Scientist: A phenylalanine in one of the target's loops lies against the nanobody's framework. The target is a DUF6968 domain-containing protein, possibly just one domain of it.

Target: MKRDEYVSIRKLSGVRGSGEAVDITVAVGIPYRDEKMDSWACPVKAEGLFKKLADQHGIDSWQAFRLCQKLVVSLLHDFLDKGGKLYIFGEDKEMTYEEIEEFF

Starting nanobody: QVQLVESGGGLVQPGGSLRLSCAASGFTFRDANMNWYRQVPGQGLEWVTSINQFGLTDYADSVKGRFTVSRDNPKSTVSLQMNSLKPEDTGVYYCMALEDTRKAGLHWGQGTQVTVSS

The predicted pose of the binder on its target:
């Protein structure tokens, strides 16, 4: 079981409220059984925004993966709430709050 | 309305200790996985520690053995005991709640400053 392998990866371009540009990579890994916590866990990252994110835990692999996706959406919404702007990497169109929910 | 309010930050010398607290309201605290994140100057936010709804804890390697997270469900609080502090621990510490429900609600506190300096 390789916790550091990611299977769902998306790149974004961001501009913080300050005007600072940041390249963002969000990724969700392969759910795995965490026997110590008696749960399923799923790795997640938001490179550019976070140095490290905690694995998300669910009652099954589906929920663990879905919680990672929801965490990503919440973090991207927070970026917008703080005055940031987000773009799909290589595109000029600014993403809306709703497009983030639908696309991610 | 959901609120998470951190307290207990301050200035401390290397090797010192601090205890952070996070007071929660507006959601079912006992069903939430509680987390501490920190914003280190010049870097992105990084996960520090978690305590799930059942009291199971996990820690980032950089703080393991020095930090202890705990929760008090009747008081809707989560605490972070930080011992043997290093200059590298300097940052703004945020409490974050992730509700383990269908909606997976995510909530952040305002942060509390921790400065470890001679």
């Amino acid at each position: 079981m390789k916790r550091d392998e990611y299977v769902s990866i998306r790149k974004l371009s961001g501009v913080r409220g300050s005007g600072e540009a940041v390249d963002i990579t969000v990724a969700v890994g392969i759910p795995y059984r965490d026997e110590k916590m008696d749960s399923w866990a799923c790795p997640v990252k938001a490179e550019g925004l976070f140095k490290k994110l905690a694995d998300q835990h669910g009652i099954d692999s589906w929920q663990a993966f879905r919680l990672c996706q929801k965490l990503v959406v919440s973090l991207l919404h927070d970026f917008l709430d703080k005055g940031g702007k987000l773009y799909i990497f290589g595109e000029d169109k600014e993403m809306t709050y709703e497009e983030i929910e639908e696309f991610f | 309305q959901v609120q998470l309010v951190e307290s207990g930050g301050g200035l401390v010398q290397p090797g010192g200790s601090l205890r952070l607290s996070c007071a929660a309201s507006g959601f079912t605290f006992r069903d939430a996985n509680m987390n501490w994140y920190r914003q280190v100057p010049g870097q992105g936010l990084e996960w520090v520690t978690s305590i799930n709804q059942f009291g199971l804890t996990d820690y980032a390697d950089s703080v393991k053995g020095r930090f202890t997270v705990s929760r008090d469900n009747p008081k809707s609080t989560v605490s972070l005991q930080m011992n043997s502090l290093k200059p590298e621990d300097t940052g703004v510490y945020y409490c974050m709640a992730l509700e383990d429900t269908r909606k997976a609600g995510l909530h952040w506190g305002q942060g509390t400053q921790v400065t470890v300096s001679s």

Numbering runs sequentially along each chain, without an antibody scheme. How do they meet?

Colleague: That phenylalanine, F50, touches binder Y37, L45 and W108. Binder L45 and W47 form backbone hydrogen bonds with target K51 and K52, while CDR3 reaches target K70 and S74 on a helix. All structures and effects of swaps here are computed, not measured.

Scientist: What does L98M/R102L/L106Y do in the opening round?

Colleague: Computed binding is essentially unchanged, so the start remains the working design. Binder Y106 hydrogen-bonds to target Q56 and the L67 backbone and rests on L71. However, the old packing on target S74 and the backbone bond to K70 go, so gains may offset losses.

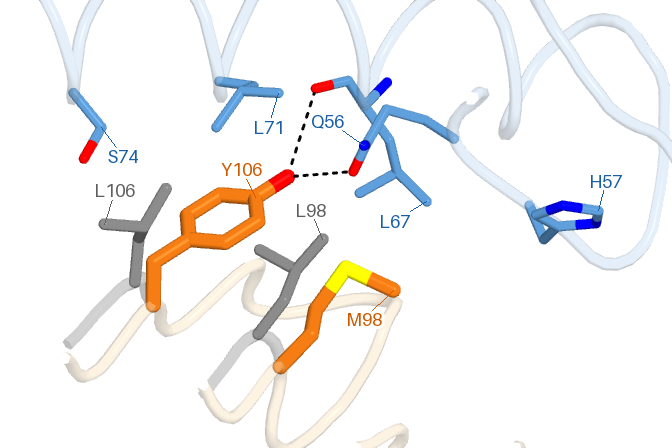
Binder L106Y and L98M near target Q56, H57, L67 and L71, with old side chains gray, new ones orange and target residues blue. These views use one predicted model apiece and draw its polar contacts as dashes; the text counts only contacts that most of the models share.

Scientist: And S50A/L98I/R102S?

Colleague: It is predicted to bind far worse. Binder S50 and L98 only graze target A54 and Q56 beforehand, and R102 bonds to K70 through its backbone. The variant has no reliable pose to explain the drop.

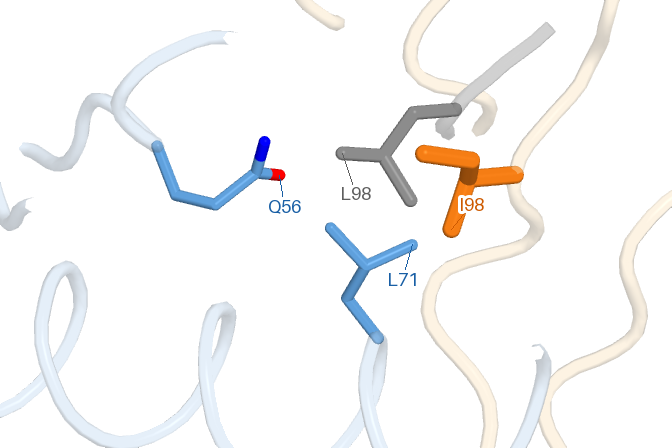
Binder L98I near target Q56 and L71.

Scientist: What about L98I/R102K/L106A?

Colleague: This scores far below the working design, with uncertain placement. Alanine would offer target S74 less surface than binder L106 does. L98I recurs, making its branched side chain a suspect, but it is never isolated.

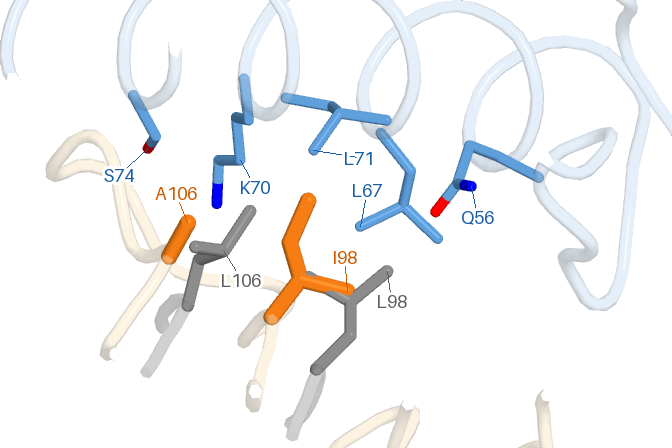
Binder L106A and L98I near target Q56, L71 and S74.

Scientist: How does R30S/N52D/Q53Y/A104F fare?

Colleague: Computed binding goes down, and the pose is unsettled. Of these binder residues, only A104 sits firmly against the target, at K70. A ring might crowd that spot, though any of the swaps could contribute.

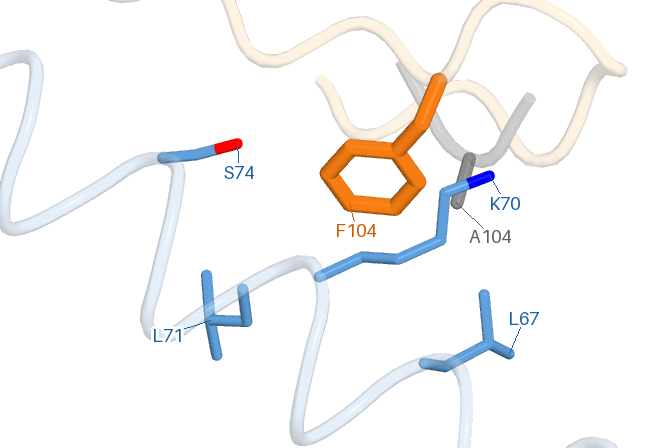
Binder A104F near target K70, L71 and S74.

Scientist: Next, T101G/R102S/K103R?

Colleague: It is expected to enhance affinity and becomes the working design. Binder R103 lies against target H77 and Y97 and forms a salt bridge with E101, whereas the lysine merely brushed K70. Binder G101 takes over the backbone bond to target K70, and L98 gains L71 as A104 loses its contact. Glycine's flexibility may help the loop resettle.

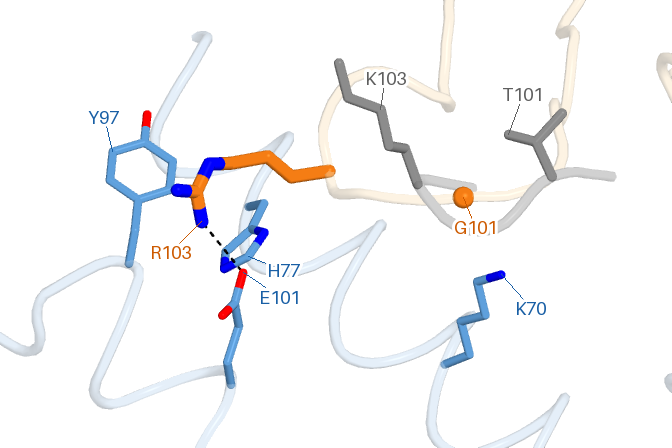
Binder K103R and T101G near target K70, H77, Y97 and E101, with the old binder laid onto the new pose.

Scientist: From there, D100N/R103D/L106Y?

Colleague: That is computed to be unfavorable. Binder D103 loses the arginine's contacts, plausibly because an acid cannot pair with target E101. Binder Y106 reaches target Q56 and L71 but gives up L75 and D78.

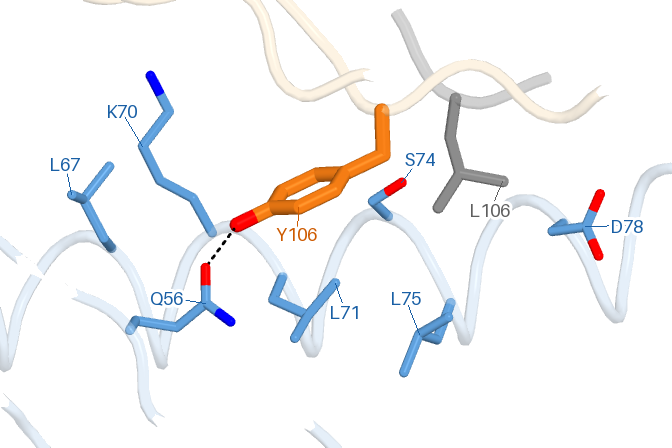
Binder L106Y near target Q56, L71, L75 and D78.

Scientist: What happens with S50D/L106W?

Colleague: Computed binding falls steeply, leaving no trustworthy pose. Tryptophan may be too large where binder L106 meets target S74, L75 and D78, or the new charge near target A54 may be costly.

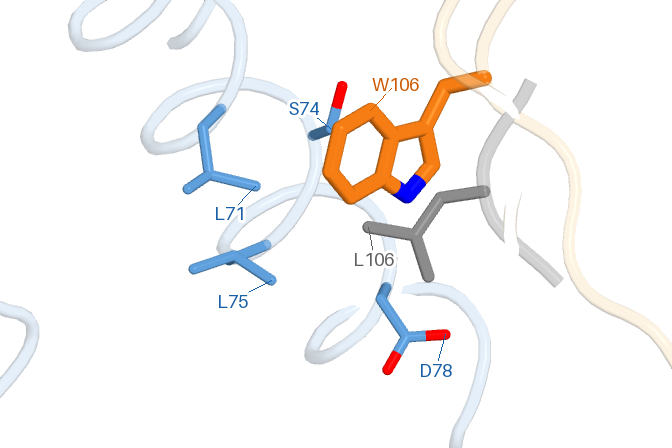
Binder L106W near target S74, L75 and D78.

Scientist: And S50L/L98D/L106Q?

Colleague: It is expected to reduce affinity sharply. The binder leucines that touch target L71 and L75 turn polar, which probably suits those greasy partners poorly, although the new geometry is unresolved.

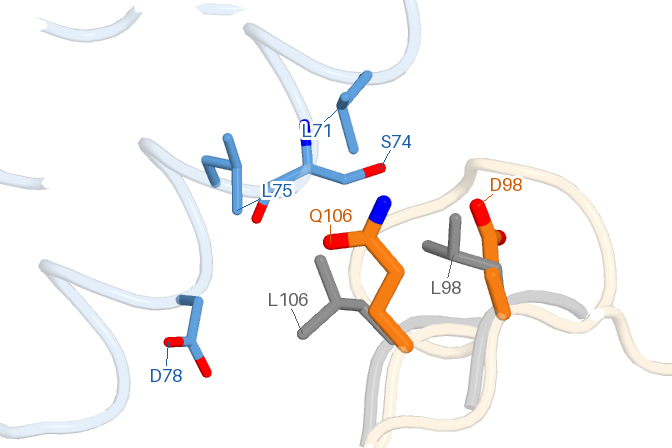
Binder L106Q and L98D near target L71 and L75, with the variant laid onto the earlier pose.

Scientist: What does D58S/G101L/L106F give?

Colleague: A design predicted to bind much worse, without a dependable pose. Replacing binder G101 could disturb its backbone bond to target K70, and F106 may fit the helix less well than leucine.

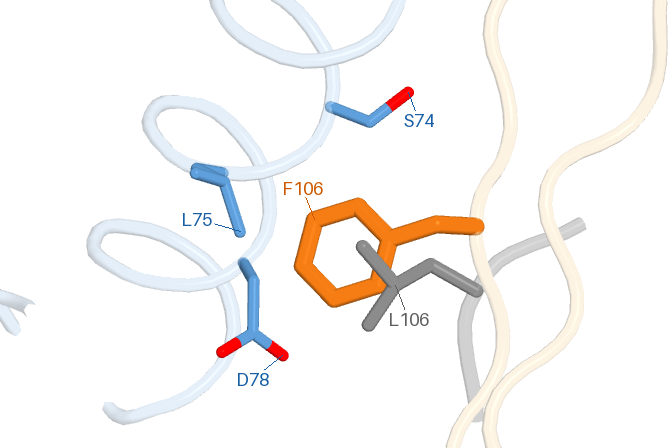
Binder L106F near target S74, L75 and D78.

Scientist: How about D100E/A104L?

Colleague: Computed binding goes up greatly, and both swaps join the working design. Neither old residue has a steady contact. Now binder E100 rests on target L67, while L104 nestles against K70 and L71 and bonds to S74 through its backbone. The longer side chains seem to cover more of the helix, outweighing binder R103's lost packing on target H77 and Y97.

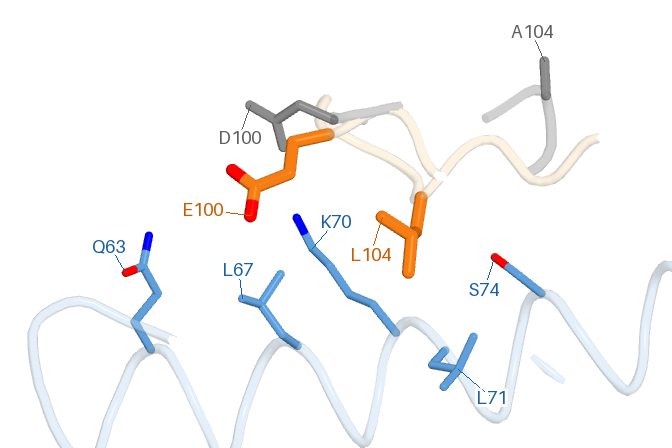
Binder A104L and D100E near target L67, K70, L71 and S74, with the old binder laid onto the new pose.

Scientist: Then G101A/S102Q/L104P?

Colleague: It scores far below the working design. Binder P104 loses the leucine's contacts and only skims target D81. Proline lacks a backbone NH and restricts the loop, which may matter. Binder A101 also drops the bond to target K70, though E100 picks one up.

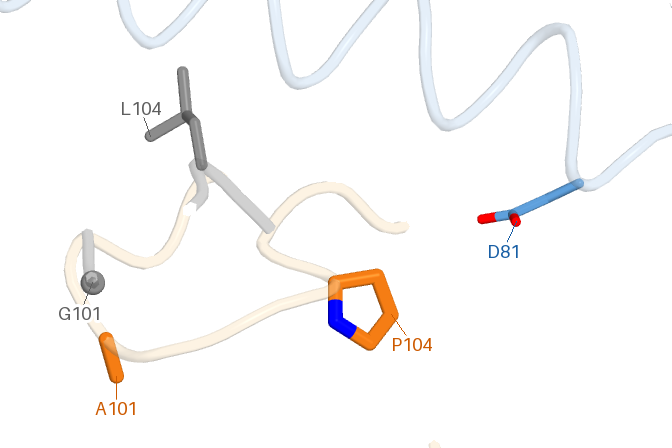
Binder L104P and G101A near target D81, with the old binder laid onto the new pose.

Scientist: And T57N/E100D?

Colleague: Predicted affinity holds about level, so the working design stays. Binder D100 trades packing on target L67 for a salt bridge with K70, W108 loses its bond to target D78, and position 57 remains peripheral. Since aspartate serves here, L104 probably drives the earlier large gain.

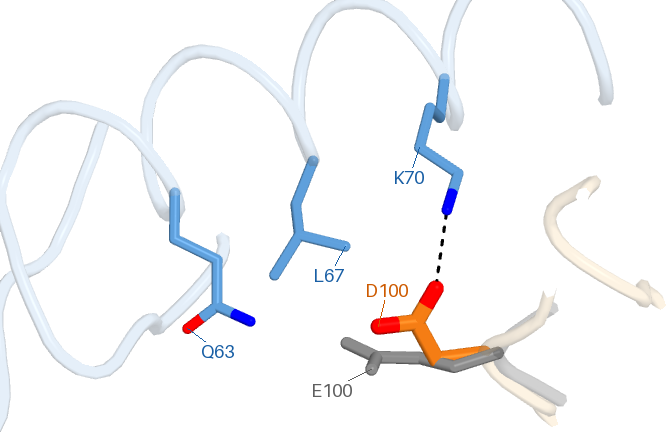
Binder E100D near target L67 and K70.

Scientist: What of D58H/R103Y/L106Y?

Colleague: This is computed to be strongly unfavorable, and its placement is unclear. It removes a binder acid near target D34, also an acid, but tyrosine cannot reproduce binder R103's salt bridge with target E101.

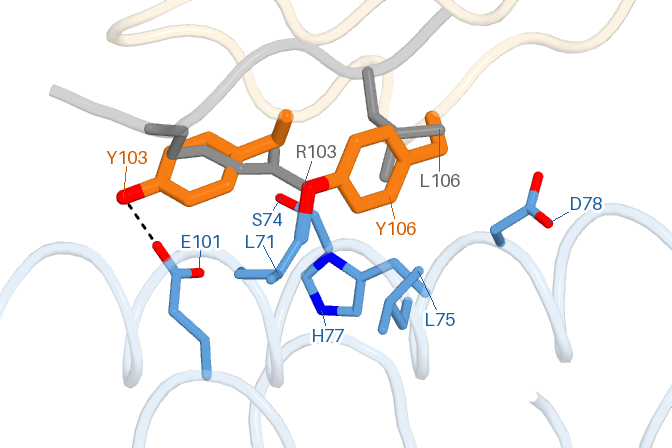
Binder L106Y and R103Y near target L75, H77 and E101.

Scientist: And R30S/L56D/D58N/L104F?

Colleague: Computed binding drops a long way. Binder F104 sits on target H77, abandoning K70, L71 and S74, so the ring may not fit leucine's place. Binder D56 still touches target M37, but brings negative charge to an acidic neighborhood.

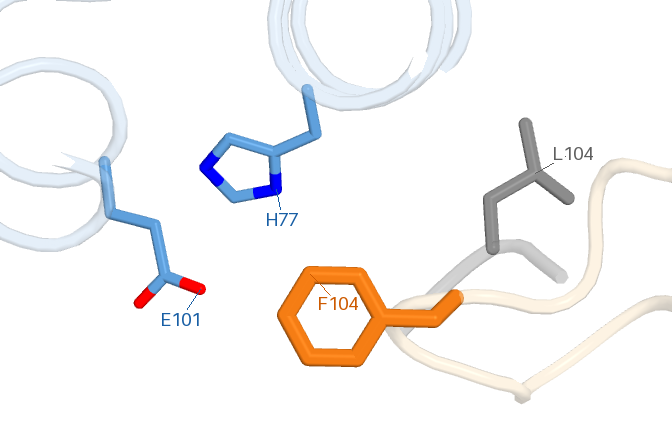
Binder L104F near target H77 and E101, with the old binder laid onto the new pose.

Scientist: How does R103Y/L104T/L106S compare?

Colleague: It is predicted to bind far worse. Binder Y103 and T104 have no lasting contacts, and G101 and W108 lose their bonds to target K70 and D78. Binder S106 hydrogen-bonds to target S74, apparently poor compensation for the lost leucine packing.

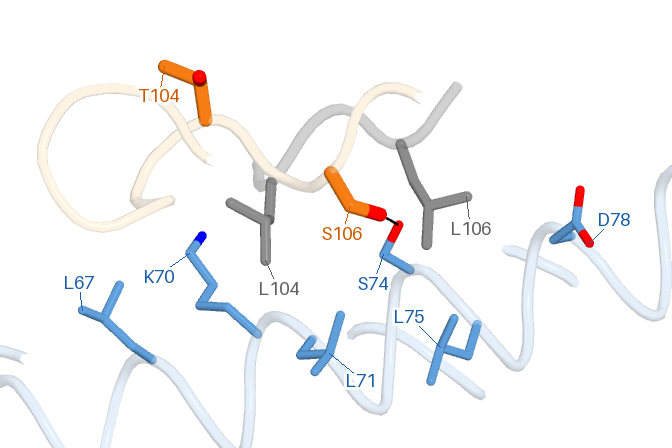
Binder L106S and L104T near target K70, L71, S74 and L75.

Scientist: What about N52D/L56K/L98M/G105K?

Colleague: It scores above the working design and replaces it. Binder K56 keeps the packing on target M37 and adds a hydrogen bond to its backbone; its charge may also suit nearby D38. Binder L106 gains target L71 as M98 loosens there. Binder D52 and K105 make no steady contact, and the credit cannot be divided.

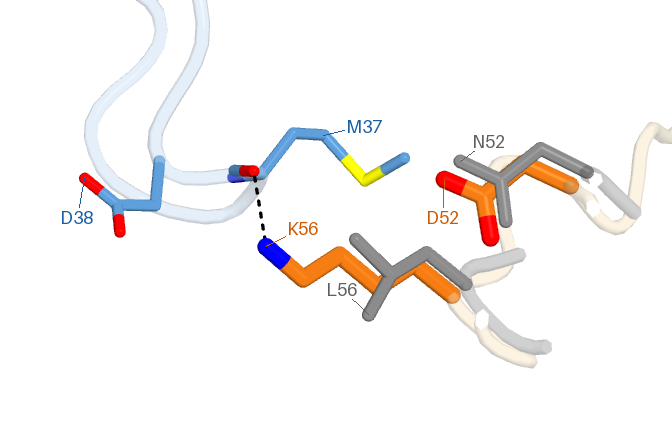
Binder L56K and N52D near target M37 and D38.

Scientist: Which design is best overall?

Colleague: That one, predicted to bind far better than the start, with a confidently modelled interface. It carries N52D/L56K/L98M/D100E/T101G/R102S/K103R/A104L/G105K.

Final nanobody: QVQLVESGGGLVQPGGSLRLSCAASGFTFRDANMNWYRQVPGQGLEWVTSIDQFGKTDYADSVKGRFTVSRDNPKSTVSLQMNSLKPEDTGVYYCMAMEEGSRLKLHWGQGTQVTVSS

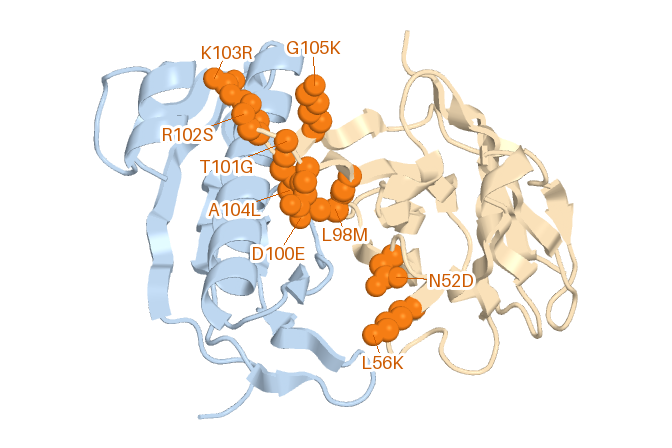
The whole final complex, with the target pale blue, the binder pale orange and side chains that differ from the start as orange spheres.

Scientist: So what does this target want?

Colleague: The predictions favor a framework that grips target F50 through A54, using binder Y37, L45, W47 and W108, with E46 pairing with target K51. Those positions are never varied. In CDR3, they favor leucines at 104 and 106 against the target helix around L71, arginine at 103 for target E101, glycine at 101 and either acid at 100. Lysine at binder 56 appears to suit target M37.

They argue against rings or small polar residues at binder 104 and against losing the charge at 103. No replacement at 106 appears in an improved design, though tyrosine is tolerated once. Because the swaps come in groups, these preferences are inferences.